Target: Phage gp6-like head-tail connector protein, from *Sediminispirochaeta smaragdinae* (possibly one domain of it).

Target sequence: MNNLTTWEAVKKRLDLEESQENEAESLIAVASRRAETYTSRKLSADDHVVILSGTGSRTLQLPQYPILSVTGVWFDTYGVFDTGTELTEYTRDDETGRLFRRSCWVRGFRNIKVSYRAGYEEGSIPEDLEESVIQLVGYWLGSQGISWLDKGNALSGEYQTMYVGVMDLPFQVRNVWDAYREVSV

Starting nanobody, numbered straight along the chain: QVQLVESGGGLVQAGGSLRLSCTASGYDLRYVRMAWYRQAPGKERELVAAINIFGKTRYADSVKGRFTISRDNTKNTVSLQMDSLKPEDTAVYYCNAKGFDFSKGGFFEFWGQGTQVTVSS

A model of the two together, with the target as the first chain:
């Protein structure tokens, strides 16, 4: 599972010490998952299979984007897909995650299956998104007192994870992540 | 500019109580970790109590059960209630704030000037 930044980027940006690597890597993972929850997207690139209901219109919205590739699109009236028909007449708008079909997507209940890859590849994560995750890690390190715990008080991993999971997001982070929230149809 | 102003120190008999207060100006204490440290003559400054932005508290072993740190966000104040005071609690007590500055993208730390607590036998 890919994160939205790296220890090396966080260490350089926040001027952290090597002794903070394990704690920072844990927070990087939490922050990355929090961004995906907030935006309702799998922002890091991954493979997806989804079963959707045809709209009766020309546009079909995939839940994950930007689209990197489409393995296949299948139609089955009954939603079983063991004998379904592959659909090949469509174009894609990668940035919005939409598949356009001139003949329309047959209206139905869970009658269209799409296998595809979507999200941001390593090295292609938008700069503002990555910076927001780095700054959130910095906020958690400073606000939870993790830097002062090197004075002989050990942090439990459970303790640390629980706090960052319930903390309100700073305005500065939310403003960036708002631009990445899923597109409504 | 953040300024931390401490009050409530003084002289007290062993077994007595004091309440220290630290009021901030120029920053909202809800968004920072606050702590009390103390330093006796000839000793290193040591953590006494801390409260993070979630309200979770930690105490040095030597003060557990006797001291209570609390936060009043409406007055922008952090307090240390010190009960069952002992002569070994005699020290200068310092208020401390730690946080993260989003405009600079870095950590910050502020200290008060300290307040003397003296516990006589």
């Amino acid at each position: 599972m890919n994160n939205l930044t790296t220890w090396e980027a966080v260490k350089k940006r926040l001027d952290l010490e090597e002794s903070q690597e394990n704690e920072a890597e844990s927070l990087i993972a939490v922050a990355s998952r929090r961004a995906e929850t907030y935006t309702s997207r799998k922002l890091s690139a991954d493979d997806h299979v989804v079963i959707l209901s045809g709209t009766g219109s020309r546009t079909l919205q995939l839940p994950q984007y930007p689209i990197l590739s489409v393995t296949g699109v299948w139609f089955d009236t009954y939603g079983v897909f063991d004998t379904g028909t592959e659909l090949t007449e469509y174009t894609r708008d990668d940035e919005t995650g939409r598949l356009f079909r001139r003949s329309c997507w047959v209206r139905g209940f869970r009658n269209i299956k799409v296998s595809y890859r979507a999200g941001y590849e390593e090295g292609s994560i938008p700069e503002d998104l990555e910076e927001s995750v780095i700054q959130l890690v910095g906020y958690w390190l400073g606000s939870q007192g993790i830097s002062w715990l090197d004075k002989g008080n050990a942090l439990s991993g459970e303790y640390q994870t629980m706090y960052v999971g319930v903390m309100d997001l700073p305005f500065q982070v939310r403003n960036v992540w708002d631009a990445y929230r899923e597109v409504s149809v | 500019q953040v300024q931390l102003v401490e009050s409530g120190g003084g002289l007290v008999q062993a077994g007595g109580s004091l309440r220290l207060s630290c009021t901030a100006s120029g920053y909202d204490l809800r968004y920072v970790r606050m702590a009390w440290y103390r330093q006796a003559p000839g000793k290193e400054r040591e953590l006494v109590a801390a409260i993070n932005i979630f309200g979770k508290t930690r105490y040095a072993d030597s003060v557990k059960g006797r001291f209570t740190i609390s936060r009043d966000n409406t007055k922008n104040t952090v307090s240390l209630q010190m009960d069952s005071l002992k002569p070994e609690d005699t020290a200068v007590y310092y208020c401390n704030a730690k946080g993260f500055d989003f405009s600079k993208g870095g950590f910050f730390e502020f200290w008060g000037q300290g307040t003397q607590v003296t516990v006589s036998s």

Every structure here is a model, and every verdict on binding comes from a computed interface score, not a measurement.

### Round 1: Y31I + K56R + F107M

This triple edit is predicted to weaken binding, so the baseline stayed as it was. In the baseline, the binder's F107 (CDR3) packed against target residues L16, G138, L141 and G142. Y31 (CDR1) had no lasting contact, and K56 (CDR2) only grazed target Y159. The model found no reliable placement for the variant, so its new contacts can't be read. Losing the aromatic ring at 107 may have hurt, but the three edits weren't separated.

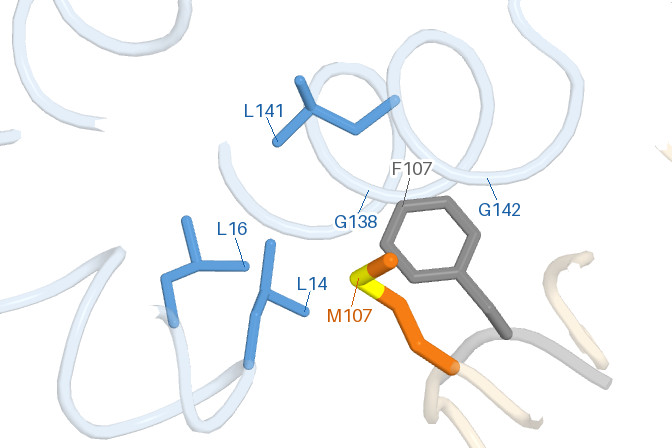
Close-up of F107M, with the old side chain in gray, the new one in orange and target residues L14, L16, G138, L141 and G142 in blue. In every panel, a dashed line is a polar contact in that particular model; the text follows the consensus of the predictions, so the two can differ.

### Round 2: F54N + G99N + G105L

The variant is inferior by the score, and the baseline was kept. Binder F54 (CDR2) had been packing on target Q144 and V166, while the backbone of G105 (CDR3) hydrogen-bonded to target R13. G99, also in CDR3, had no steady partner. No trustworthy pose came back. One plausible factor is that N54 swapped a greasy ring for a small polar group, but the blame can't be divided among the three.

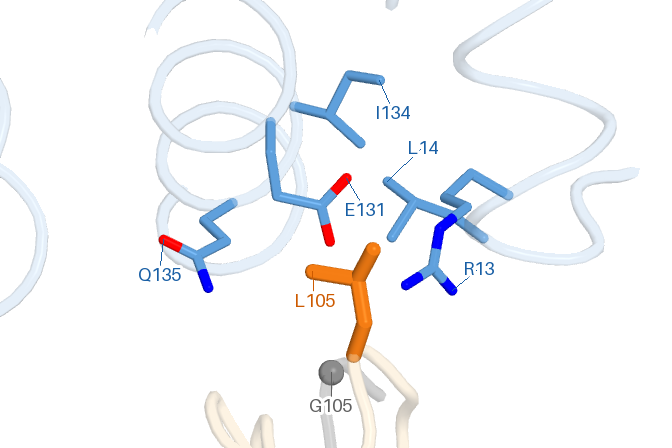
Close-up of G105L with target residues R13, L14, E131, I134 and Q135.

### Round 3: F100Y

Computed binding stayed about level, so this edit was not carried forward. F100 sits in CDR3 and packed on target L14, Q135, G138 and Y139; Y100 kept all four contacts. Elsewhere, binder F102 picked up target V173 while I53 let go of Y139. The likely reason for the tie is that tyrosine keeps the aromatic ring, and its added hydroxyl found no modelled partner here.

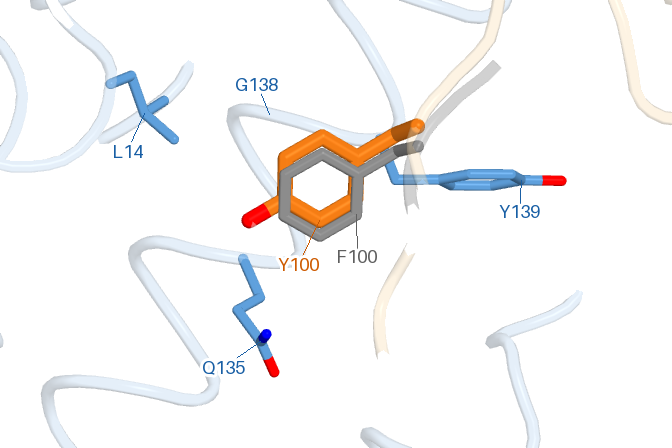
Close-up of F100Y with target residues L14, Q135, G138 and Y139.

### Round 4: K56H + R58H

The double edit is expected to bind neither more strongly nor more weakly, and the baseline stood. Both residues are in CDR2, at the margin of the contact area: K56 brushed target Y159, and R58 brushed A154 and L155. Neither histidine made a steady contact, and binder I53 lost its packing on Y139. With so little contact to lose at 56 and 58, a flat result is unsurprising.

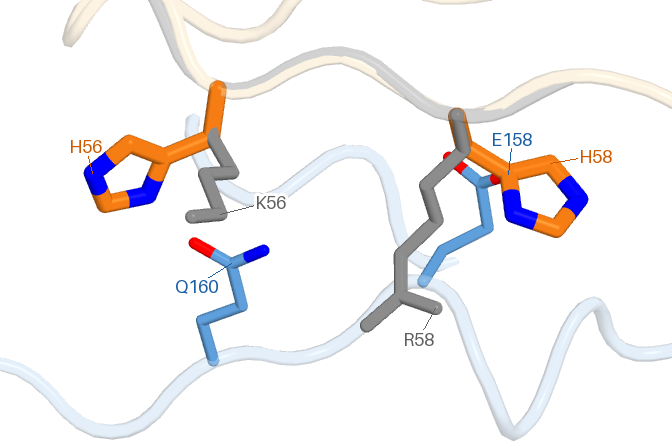
Close-up of R58H and K56H, the old binder laid onto the new pose, with target residues E158 and Q160.

### Round 5: F54W + G99Y + F100M

This variant is predicted to bind much more weakly, and the baseline was retained. Two packing residues changed at once: F54, against target Q144 and V166, and F100, against L14, Q135, G138 and Y139. G99 had no steady contact before it became tyrosine. The new pose was too uncertain to interpret. M100 gives up the ring that Y100 had preserved, which may be part of the problem, though W54 and Y99 could share it.

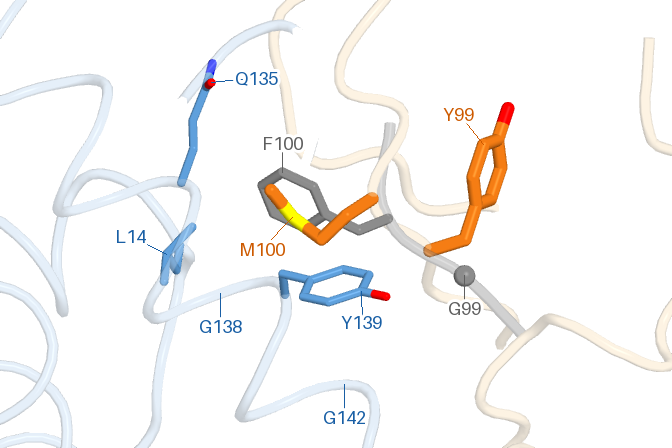
Close-up of F100M and G99Y with target residues L14, Q135, G138, Y139 and G142.

### Round 6: K104P

By the score this was a draw, and the baseline did not change. K104, in CDR3, had just touched target R13. In the variant, the backbone of P104 hydrogen-bonded to R13, and binder F102 gained packing on V173. Those look like gains on paper, yet computed binding didn't follow, and the contacts don't explain why.

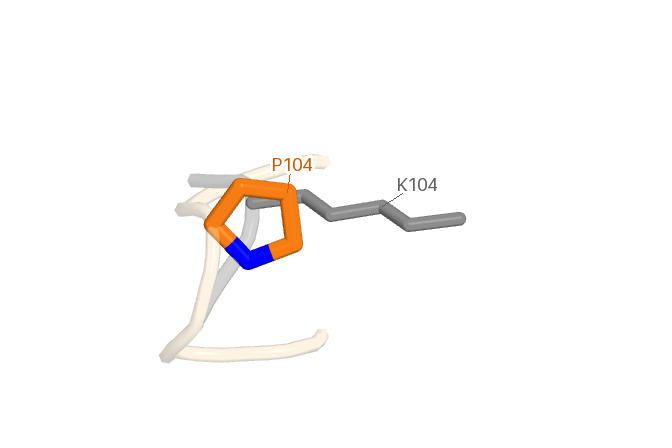
Close-up of K104P, with no target residue close enough to be drawn.

### Round 7: Y31G + F107E

Computed binding went down sharply, so the baseline carried on. F107 had been packed against target L16, G138, L141 and G142; Y31 had no steady contact. The variant's placement was unclear. A charged glutamate is a poor match for a patch containing two leucines, which probably contributed, although Y31G was never tested alone.

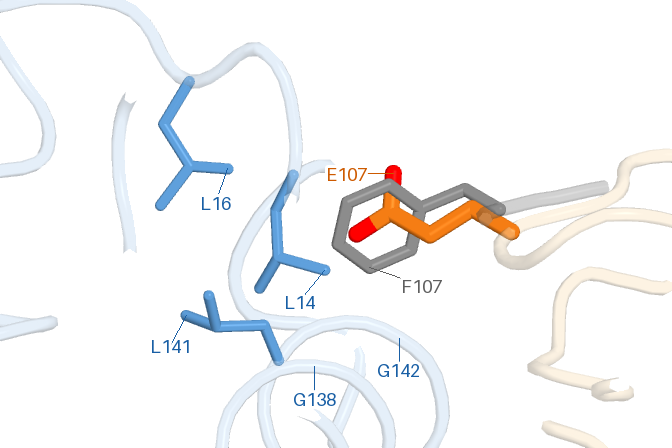
Close-up of F107E, laid onto the earlier design's pose, with target residues L14, L16, G138, L141 and G142.

### Round 8: R33L + N52W + F102R

The variant is expected to be a far weaker binder, and the baseline was left alone. F102 (CDR3) had packed on target Q135, Y139, P170 and Q172. R33 (CDR1) lightly touched G142, S143 and G145, and N52 (CDR2) lightly touched S143 and Q144. No dependable pose emerged. Replacing the F102 ring with a charged arginine is a reasonable suspect, but three edits moved together.

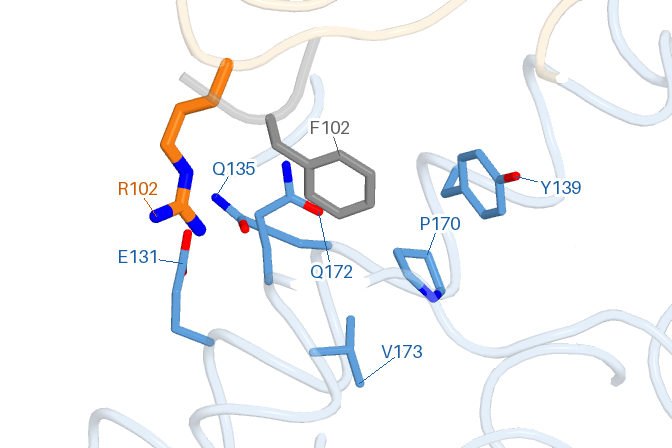
Close-up of F102R, laid onto the earlier design's pose, with target residues E131, Q135, Y139, P170, Q172 and V173.

### Round 9: G105E

This single edit is predicted to weaken binding; the baseline held. The backbone of binder G105 hydrogen-bonded to target R13. One might hope an acidic side chain would be attracted to that arginine, but the model couldn't place the variant with confidence. Glycine has no side chain, so the likeliest trouble is the extra bulk.

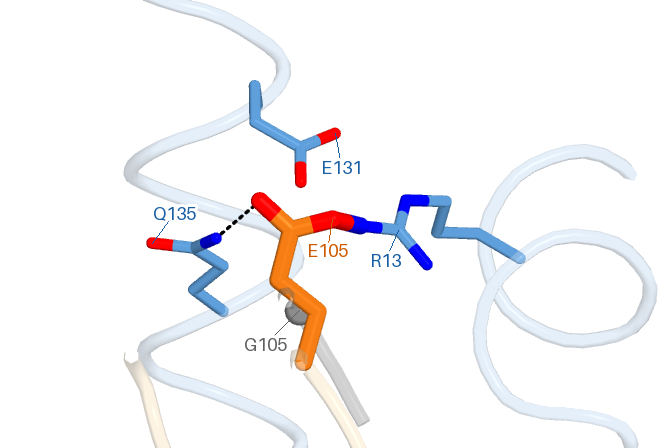
Close-up of G105E with target residues R13, E131 and Q135.

### Round 10: F54K + F107Y

The pair came out about even with the baseline, which was kept. K54 traded packing on target Q144 and V166 for a salt bridge with D168. Y107 still packed on L16, L141 and G142, gained L14 and lost G138. The whole pose shifted: R33 packed on S143, K98 packed on G142, and F100 swapped its L14 contact for a backbone hydrogen bond to S143. Gains and losses may have cancelled, but the shift makes it impossible to credit either edit.

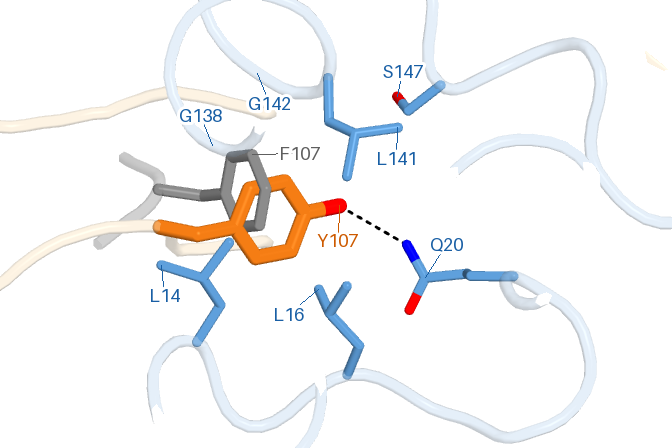
Close-up of F107Y with target residues L14, L16, Q20, G138, L141, G142 and S147.

### Round 11: K56E + T57I + R58K

This CDR2 triple is predicted to strengthen binding, and it became the new baseline. K56 had only grazed target Y159; E56 packed on L155, Y159 and Y163 and hydrogen-bonded to Y159. R58 had grazed A154 and L155; K58 packed on N153, and its side chain hydrogen-bonded to the backbone of G152. I57, like T57, touched nothing steadily. The new polar contacts probably helped, but the individual shares are unknown.

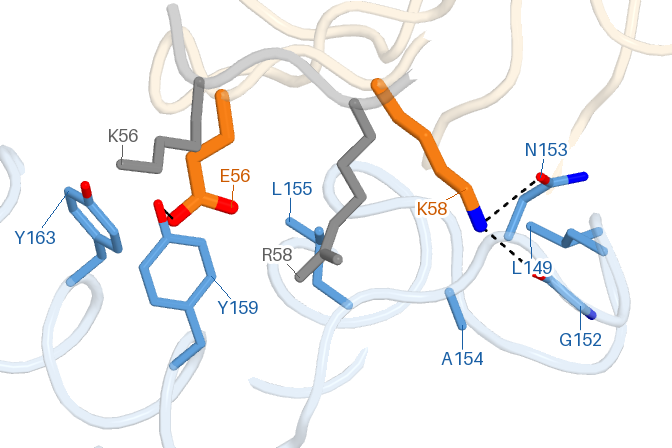
Close-up of K56E and R58K with target residues L149, G152, N153, A154, L155, Y159 and Y163.

### Round 12: F54Y

The edit is inferior by the score, so the round 11 design remained the baseline. There, F54 packed on target Q144, Y163, V164 and M167. Y54 kept all of these except V164, and binder E56 lost its hydrogen bond to Y159. The hydroxyl probably sits less comfortably than plain phenylalanine in this partly greasy spot.

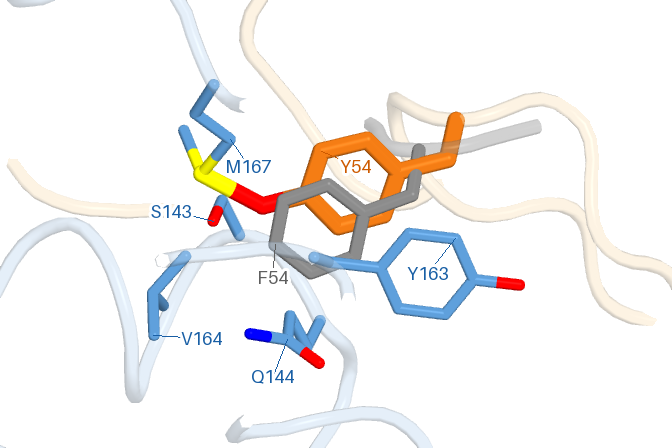
Close-up of F54Y with target residues S143, Q144, Y163, V164 and M167.

### Round 13: L29V + R33F

The pair is predicted to bind more tightly and was carried forward. In CDR1, R33 had formed a salt bridge with target D150; F33 instead packed on S143 and W148, and binder L47 joined it on W148. There were costs: E56 lost its contacts with Y159, and F102 lost a backbone hydrogen bond to Q135. Aromatic packing may have outweighed the lost charge pair. V29, like L29, made no steady contact, so its share is unclear.

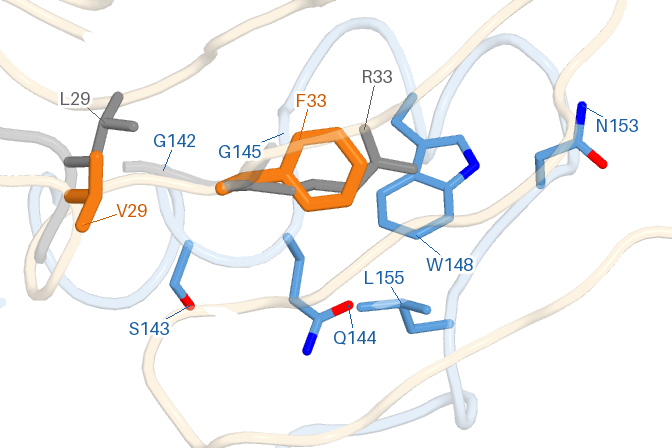
Close-up of R33F and L29V with target residues G142, S143, Q144, G145, W148, N153 and L155.

### Round 14: F100Y

Retried on the new baseline, this edit is superior by the score, and it was kept. Y100 again held target L14, Q135, G138 and Y139, but this time it also hydrogen-bonded to Q135. Binder F102 regained its backbone hydrogen bond to Q135, and I53 gained a backbone-to-backbone one with S143; L47 lost W148. The difference from round 3 is plausibly that the hydroxyl now had a polar partner.

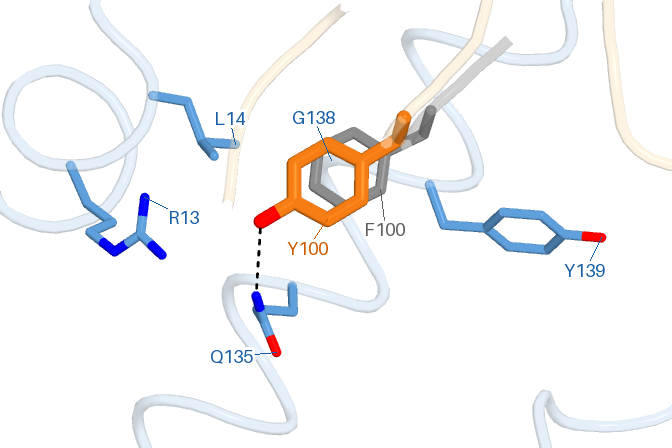
Close-up of F100Y with target residues R13, L14, Q135, G138 and Y139.

### Round 15: Y31L + F102Y + G105M

Computed binding fell a long way, and the round 14 design stayed the baseline. Y31 now packed on target Y139, with a backbone hydrogen bond to S143. F102 packed on Q135, Y139, P170, Q172 and V173, with its backbone bonded to Q135, and the G105 backbone held R13. The variant had no readable pose. Bulk at 105 is again a possible cause, but the edits can't be untangled.

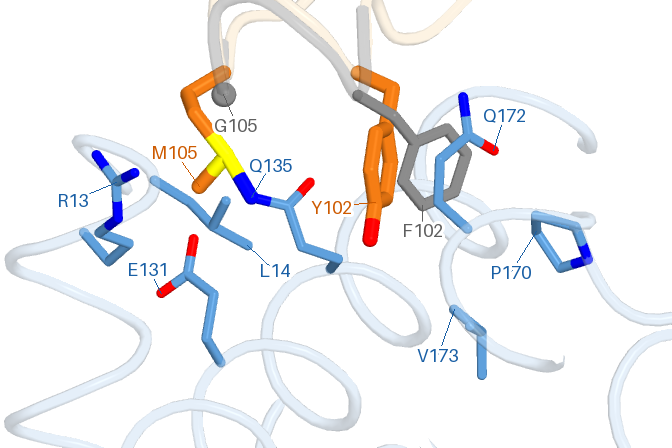
Close-up of F102Y and G105M with target residues R13, L14, E131, Q135, P170, Q172 and V173.

### Round 16: I53Y + K98T

This pair is expected to be a much weaker binder, so the baseline was unchanged. I53 (CDR2) had packed on target Y139, S143 and M167, with a backbone-to-backbone hydrogen bond to S143. Y53 kept S143 and M167 packing but lost Y139 and that bond. T98 (CDR3) made only slight contacts, as K98 had, and F33 came off S143. Tyrosine may be too large for isoleucine's place.

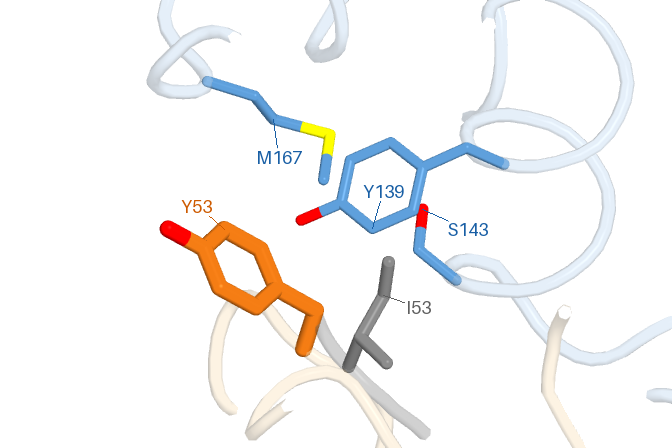
Close-up of I53Y with target residues Y139, S143 and M167.

### Round 17: I53Y

On its own, the edit is still predicted to weaken binding, though less severely than the pair; the baseline stood. Y53 packed only on target M167. Nearby, Y31 lost Y139, F33 lost S143 and N52 lost Q144. The extra size probably disturbed its neighbors too. I53Y alone therefore carries a penalty, and adding K98T appears to deepen it.

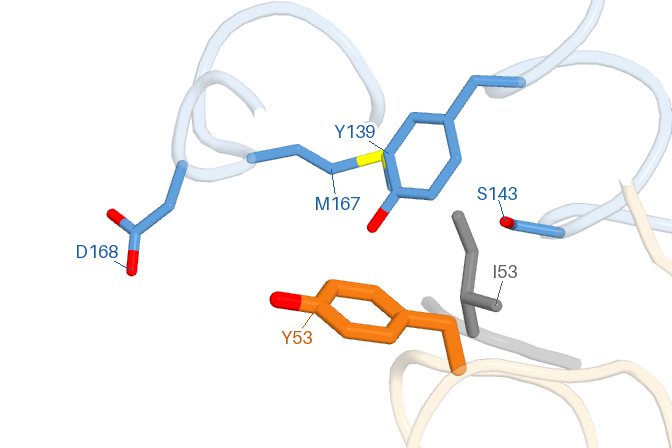
Close-up of I53Y with target residues Y139, S143, M167 and D168.

### The best design, and what this target wants from a binder

The best design overall is the one from round 14, carrying L29V, R33F, K56E, T57I, R58K and F100Y. It is predicted to bind far more tightly than the start, with moderate confidence in its modelled interface.

Final sequence: QVQLVESGGGLVQAGGSLRLSCTASGYDVRYVFMAWYRQAPGKERELVAAINIFGEIKYADSVKGRFTISRDNTKNTVSLQMDSLKPEDTAVYYCNAKGYDFSKGGFFEFWGQGTQVTVSS

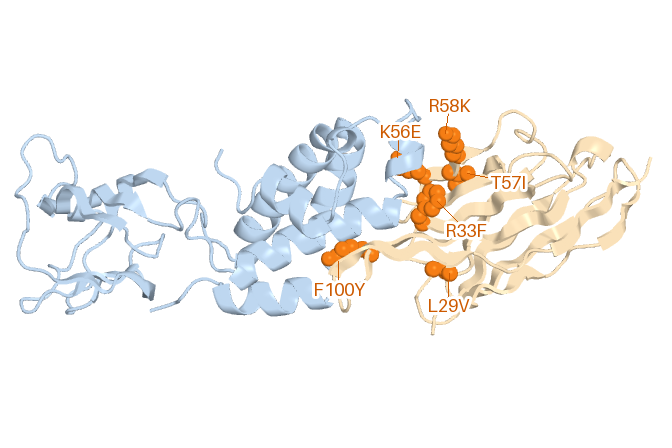
The whole final complex, target pale blue and binder pale orange, with the side chains that differ from the start as orange spheres.

The predictions favor an aromatic CDR3 surface. Position 100 wants a ring, ideally tyrosine when its hydroxyl can reach target Q135. Position 107 seems to want a ring against L16, L141 and G142: tyrosine was tolerated alongside F54K, while the methionine and glutamate combinations did worse. F102 is best left alone, though it was only ever changed in company. Keep glycine at 105, beside R13; glutamate failed there alone, and leucine and methionine failed in combinations.

In CDR2, keep isoleucine at 53, since tyrosine lost out even by itself. Phenylalanine is the safest choice at 54; tyrosine was worse, and lysine only broke even in a shifted pose. Glutamate at 56 and lysine at 58 look useful as a set with I57. In CDR1, phenylalanine at 33 is favored, with the caveat that it arrived with L29V.

Above all, avoid adding bulk at 105 or 53, and be wary of putting charge where 107 meets the leucines. A neutral edit can also be worth retrying once its surroundings change, as F100Y showed.